# Shaping a minibinder against a YqcC-like protein

The target is a YqcC-like domain-containing protein from Vibrionaceae. Its binding site combines loops with neighbouring helices, offering nonpolar side chains, exposed backbone and several charges.

Target sequence: MSKHEKTGALILALKEAMEKHGHWEKEPPSAQALASVEPFAVDTLSCAQWLQWIFIPKMAFLVEHQQPLPTSFAISPYIEEAMKGLDGHSDITRASQDLDTLFTP

Starting 80-residue minibinder: MKIYHLVFSSPVEDDFHFPIPGVTEDNIDEVRRRIREIFEAGREFGKLRFALVNVETGERISGEASSAEEVIAVVEEALR

The predicted pose of the binder on its target:
């Protein structure tokens, strides 16, 4: 299975975990919030919003269009801490750890 | 006690994102080490963007830094 195919499956798993536990909004944040230049859009978006409106769509686009994937990243430590105590925390953290494993040597 | 999330990214979109969550005065030695590791891993970018966010209040300090020591100074001041 290619890295793009593995990434697509893991992104879907992350999205499904977020939807299952009620962390998938119907209305997008403002265009100004989505245009943040800060790491993880930490100034304008919650962790769940960054995942839903920035990270997942970007990764899905790269997979769908066979574009180069990011060289490396780590997201699960932020998710684990920022979503602590929320419904689905363990499922969402685990899905994000699977992505980190693929993208962190 | 004050708790922060410290997050980093490359100065250009999309290739480098690393967090150090749960920064406190109790783990500052480990935080310093991780900041240095992140700057080593990101050395090709020359500088990194960062944000330090108070978990309870949402107060935020952000900017760009060329060295781990610049960010360590910011963190230590915030924890004071």
């Amino acid at each position: 299975m290619s890295k793009h195919e593995k990434t697509g499956a893991l992104i879907l798993a992350l999205k499904e975990a977020m939807e299952k536990h009620g962390h998938w909004e119907k209305e997008p944040p403002s265009a100004q919030a989505l245009a943040s230049v800060e790491p993880f859009a930490v100034d304008t978006l919650s962790c769940a919003q960054w995942l839903q409106w920035i990270f997942i769509p970007k990764m899905a686009f790269l997979v769908e269009h066979q574009q180069p994937l990011p060289t490396s990243f780590a997201i699960s430590p932020y998710i684990e801490e920022a979503m602590k105590g929320l419904d689905g925390h363990s499922d969402i953290t685990r899905a994000s750890q699977d992505l980190d494993t693929l993208f962190t040597p | 006690m004050k708790i922060y999330h410290l997050v980093f990214s490359s100065p250009v979109e999309d290739d480098f994102h690393f967090p150090i969550p749960g920064v406190t005065e109790d783990n500052i030695d480990e935080v310093r080490r991780r900041i240095r590791e992140i700057f080593e891993a990101g050395r090709e970018f020359g500088k990194l963007r960062f944000a330090l966010v108070n978990v309870e209040t949402g107060e935020r300090i952000s900017g760009e830094a060329s060295s781990a020591e610049e960010v360590i100074a910011v963190v230590e001041e915030a924890l004071r």

All structures and binding outcomes here are computed, with no laboratory measurements behind them. Each mutant is made from, and compared with, the best design so far, called the incumbent.

## The second strand and the loop before it

Problem: Is Pro19Phe likely to hurt the interaction with the target?

Solution: No, it is predicted to help greatly. Proline, on the binder's second strand, touches target Phe40, Ala74, Pro77 and Tyr78. Phenylalanine trades Ala74 for Glu81, and its ring plausibly covers this largely nonpolar patch better. Elsewhere, binder Glu13 gains hydrogen bonds to target Thr71, while binder Pro21 loses its contacts. This mutant becomes the incumbent.

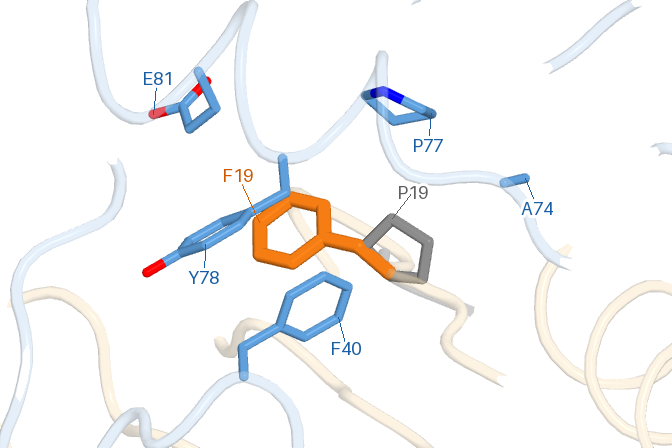
Pro19Phe, with the old side chain gray, the new one orange, and target Phe40, Ala74, Pro77, Tyr78 and Glu81 blue. Throughout, dashed lines are the polar contacts of just the one model drawn; the text follows the consensus of the predictions, so the two can differ.

Problem: Does Asp15Leu make the binder stickier?

Solution: Yes, stickier by prediction. This loop residue keeps its contacts with target Met59 and Pro70 and adds Phe55 and Lys58. Such greasy surroundings probably suit leucine better than a carboxylate. The substitution is carried forward.

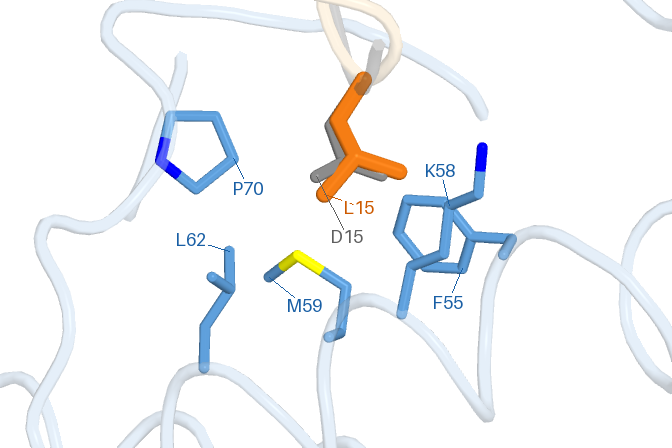
Asp15Leu beside target Phe55, Lys58, Met59 and Pro70.

Problem: Would His17Thr be a stronger or weaker candidate?

Solution: Much weaker, the prediction says. Histidine, on the second strand, rests against target Pro39, Phe40 and Trp50 and hydrogen-bonds to the Phe40 backbone. Threonine preserves a backbone pairing with target Ala74 but loses the Phe40 bond and the Pro39 contact, which likely explains the drop. The incumbent stays.

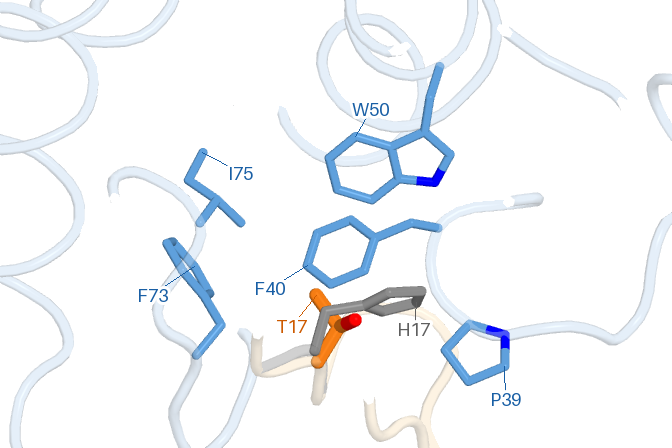
His17Thr beside target Pro39, Phe40 and Trp50.

## Across the sheet and loop

Problem: Is Arg49Lys expected to keep, gain or lose binding?

Solution: It is expected to keep it. On the third strand, arginine lies against target Val37 and Pro39, whereas lysine hydrogen-bonds to the Val37 backbone. The exchange appears even, and arginine stays.

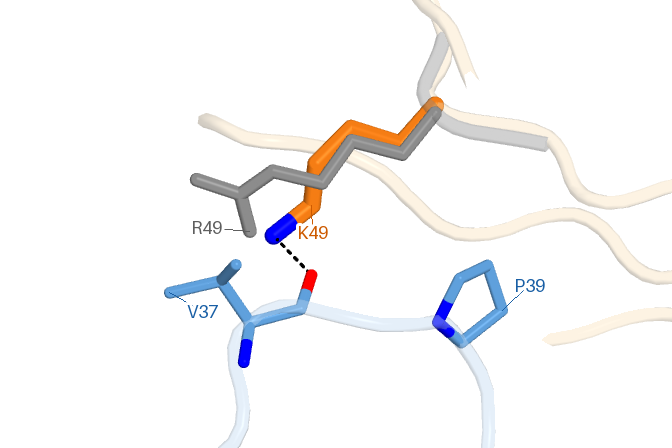
Arg49Lys near target Val37 and Pro39.

Problem: With Phe16Arg, would the complex be more or less stable?

Solution: Far less stable, as modelled. Phenylalanine in this loop leans on target Ser72, and arginine hydrogen-bonds to it instead. That hardly explains so large a loss, though the ring may help shape the binder's loop. The mutant is set aside.

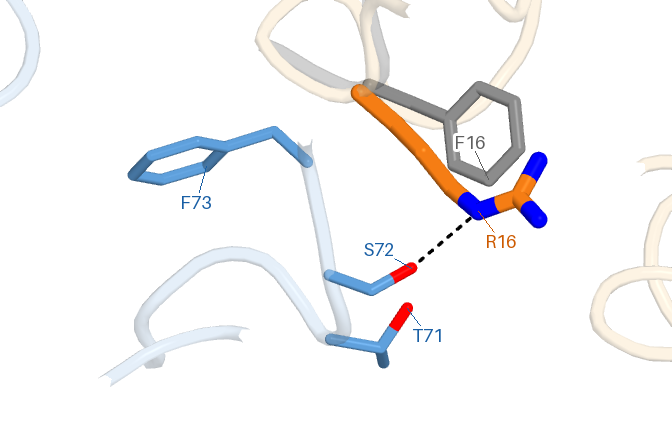
Phe16Arg near target Thr71, Ser72 and Phe73.

Problem: Is His17Phe likely to hurt the interaction?

Solution: Yes, it is predicted to hurt. Phenylalanine still meets target Phe40 and Trp50 but loses Pro39, and its ring cannot hydrogen-bond to the Phe40 backbone. Binder Glu13 also leaves target Pro70 and Thr71 for a salt bridge with Lys58. An aromatic ring alone seems insufficient, and histidine stays.

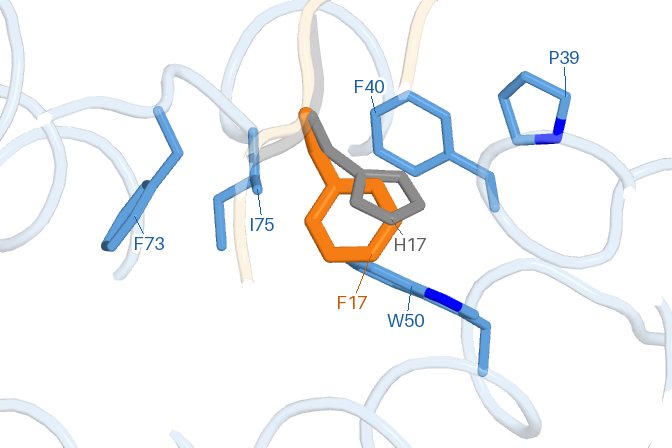
His17Phe among target Pro39, Phe40 and Trp50.

Problem: Does Asp14Glu make the binder stickier?

Solution: No, it is computed to be about equally sticky. Either acid forms a salt bridge from the loop to target Lys58, so the extra length apparently adds nothing. The incumbent is unchanged.

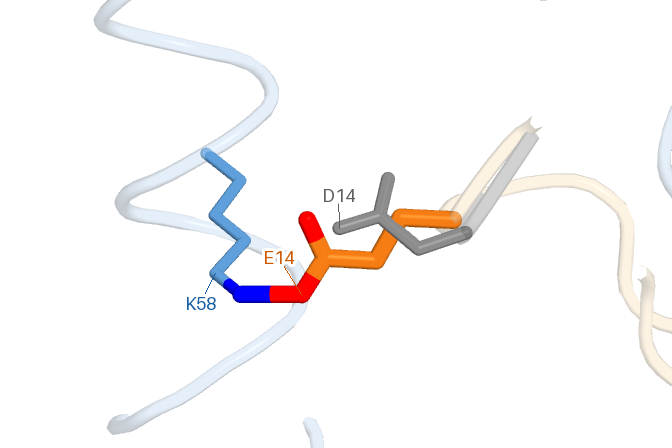
Asp14Glu beside target Lys58.

Problem: Would His17Arg make a stronger or weaker candidate?

Solution: A far weaker one, by prediction. Arginine retains contact with target Phe40 and Trp50, but the Pro39 contact and Phe40 backbone bond vanish again. Although it can donate hydrogen bonds, its long, charged side chain presumably fits poorly. It is not kept.

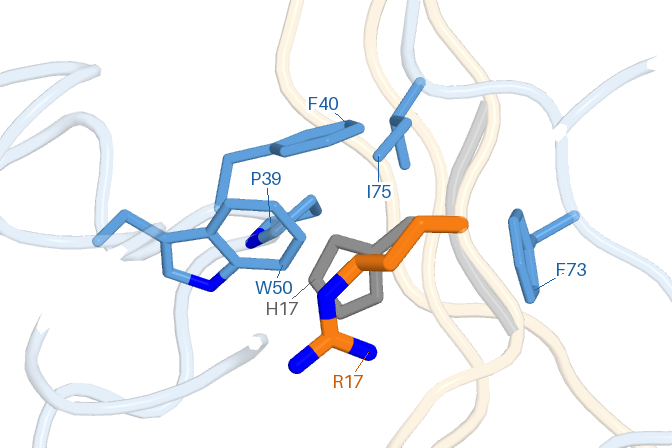
His17Arg with target Pro39, Phe40 and Trp50.

Problem: Should Glu13His keep, gain or lose binding?

Solution: It is expected to lose binding. Glutamate in this loop touches target Pro70 and hydrogen-bonds to both the backbone and side chain of Thr71. Histidine finds no lasting partner, and binder Phe16 slips from target Ser72. An acid may suit this position better, and glutamate remains.

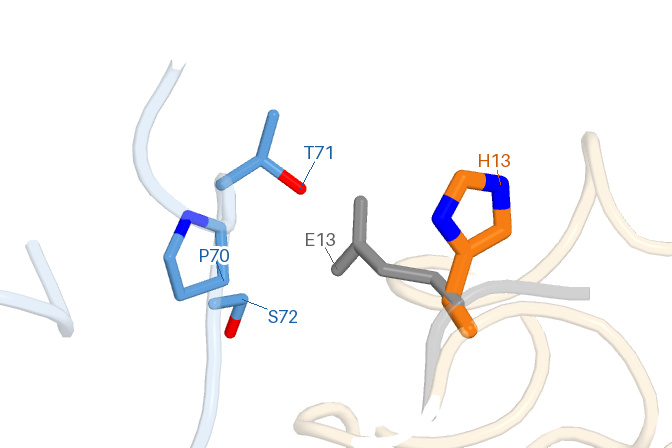
Glu13His near target Pro70, Thr71 and Ser72.

Problem: With Glu13Asp and Phe18Ser together, would the complex be more or less stable?

Solution: About equally stable, as modelled. Aspartate keeps the charge but loses the hydrogen bonds to target Thr71. On the second strand, phenylalanine's packing against target Ser72, Phe73 and Ala74 gives way to serine's faint contact with Phe40 and Ala74. The thinner contacts do not explain the unchanged outcome. Neither substitution is kept.

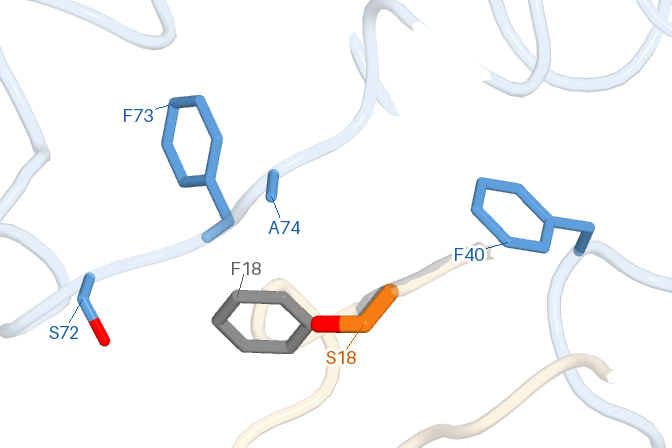
Phe18Ser with target Phe40, Ser72, Phe73 and Ala74.

## The face of the sheet

Problem: Are His5Phe and Val53Ile together likely to hurt the interaction?

Solution: No, it is predicted to stay about the same. Either ring at binder position 5, on the first strand, touches target Glu81. On the third strand, isoleucine reaches target Val42 where valine has no steady contact, without evident benefit to the pair. The incumbent stands.

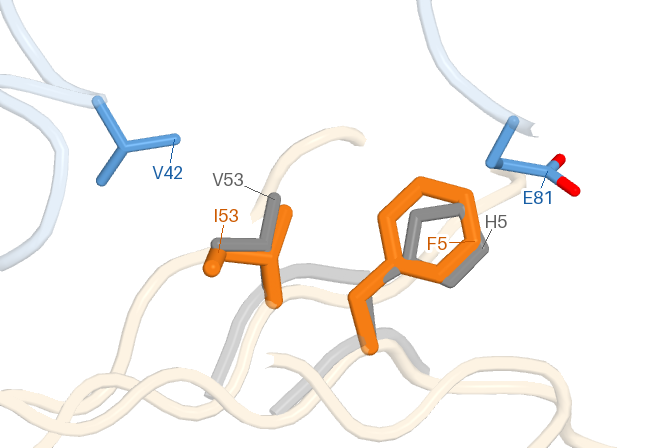
His5Phe and Val53Ile with target Val42 and Glu81.

Problem: Do Val7His and Phe18Tyr together make the binder stickier?

Solution: Yes, the pair is predicted to be stickier. On the first strand, histidine keeps valine's contacts with target Pro39 and Phe40 and adds Val42 and Tyr78. Tyrosine preserves the packing along target Ser72, Phe73 and Ala74 while adding a hydrogen bond to Ser72. Binder Ala51 also reaches target Pro39. Either substitution or both could be responsible, and both enter the incumbent.

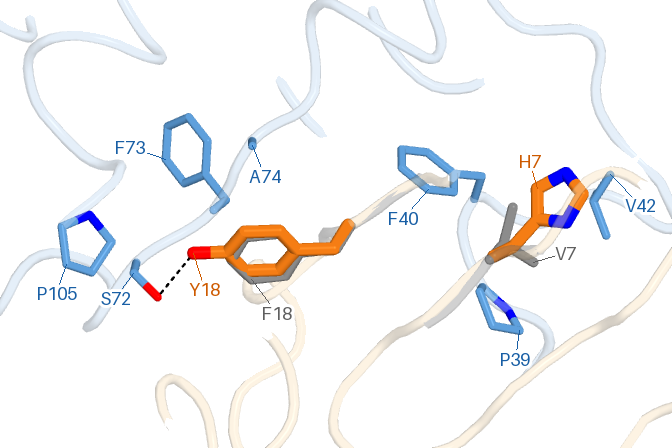
Val7His and Phe18Tyr with target Pro39, Phe40, Val42, Ser72, Phe73 and Ala74.

## The loop and flanking positions

Problem: Would Phe16Ile be a stronger or weaker candidate?

Solution: Weaker, the modelling suggests. Both side chains only graze the target around Ser72 and Phe73, but with isoleucine, binder Glu13 loses its hold on target Thr71. As with arginine here, removing the ring may disturb the loop. Phenylalanine stays.

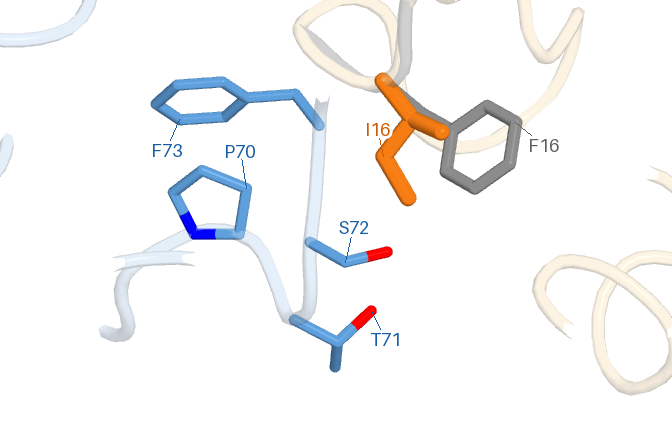
Phe16Ile near target Pro70, Thr71, Ser72 and Phe73.

Problem: Is a mutant with Asp14Pro and Phe45His expected to keep, gain or lose binding?

Solution: It is expected to keep it. Proline gives up the salt bridge to target Lys58, while binder position 45, in the first helix, just brushes target Thr71 either way. Binder Arg49 gains a salt bridge to target Glu38 and a hydrogen bond to the Val37 backbone, possibly compensating. Neither substitution is adopted.

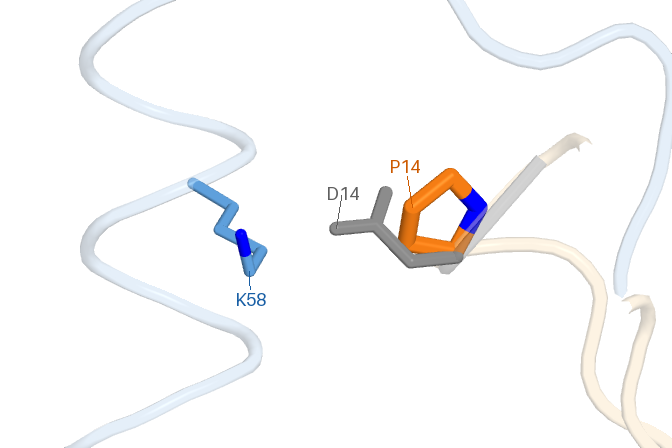
Asp14Pro near target Lys58.

Problem: If His7Leu and Asp14Pro go in, is the complex more or less stable?

Solution: Its computed stability is about the same. Leucine holds target Pro39, Phe40 and Val42 but loses Tyr78, and proline touches target Lys58 without a salt bridge. Binder Glu13 loses its bonds to target Thr71, while binder Arg49 pairs with target Glu38, perhaps offsetting some losses. The incumbent remains.

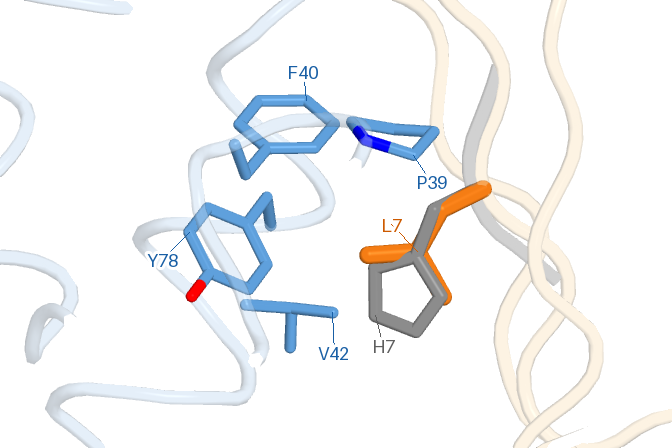
His7Leu among target Pro39, Phe40, Val42 and Tyr78.

Problem: Is Arg49Met likely to hurt the interaction?

Solution: No, predicted binding stays about level. Methionine keeps the contact with target Pro39 and drops Val37. Together with the lysine mutant, this suggests a tolerant position that needs no charge. Arginine is retained.

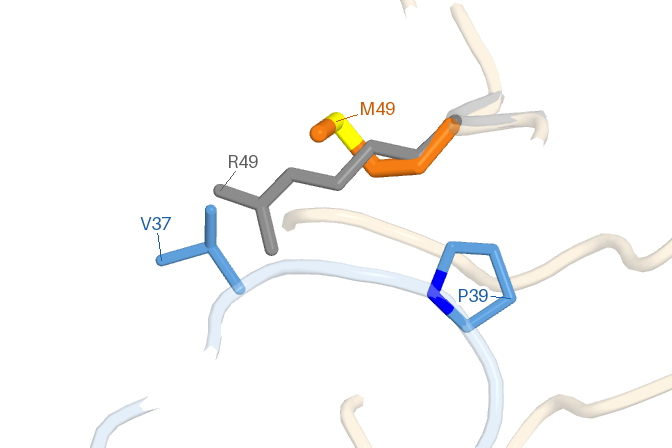
Arg49Met beside target Val37 and Pro39.

## The whole interface

The best design carries Val7His, Asp15Leu, Phe18Tyr and Pro19Phe. It is predicted to bind far better than the start, with a confidently modelled interface.

Final sequence: MKIYHLHFSSPVEDLFHYFIPGVTEDNIDEVRRRIREIFEAGREFGKLRFALVNVETGERISGEASSAEEVIAVVEEALR

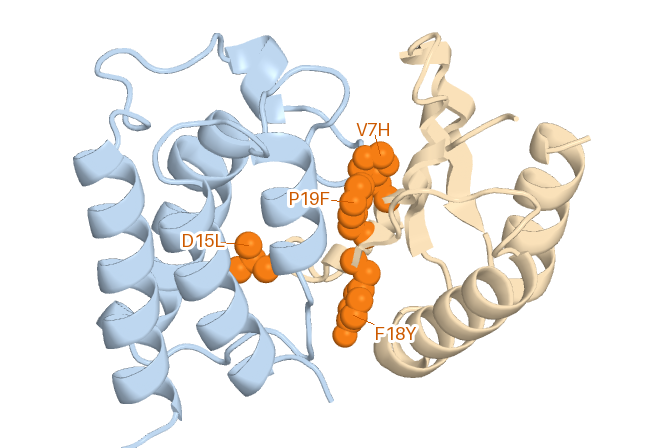
The final complex, with the target pale blue, the binder pale orange and side chains that differ from the start as orange spheres.

The predictions favor a binder whose second strand pairs with the backbone of target Ala74. They favor histidine at binder position 17 to bond with the target's Phe40 backbone, a large nonpolar ring at 19 against target Phe40, Pro77 and Tyr78, and leucine at 15 beside target Phe55 and Met59. Binder His7 and Tyr18 help when introduced together, though neither appears indispensable. The binder's loop fares best with phenylalanine at 16 and probably an acid at 13, while positions 5, 14, 45, 49 and 53 tolerate the substitutions tried.

The predictions argue against replacing binder His17 or Phe16, placing histidine at 13, or returning to aspartate at 15 or proline at 19.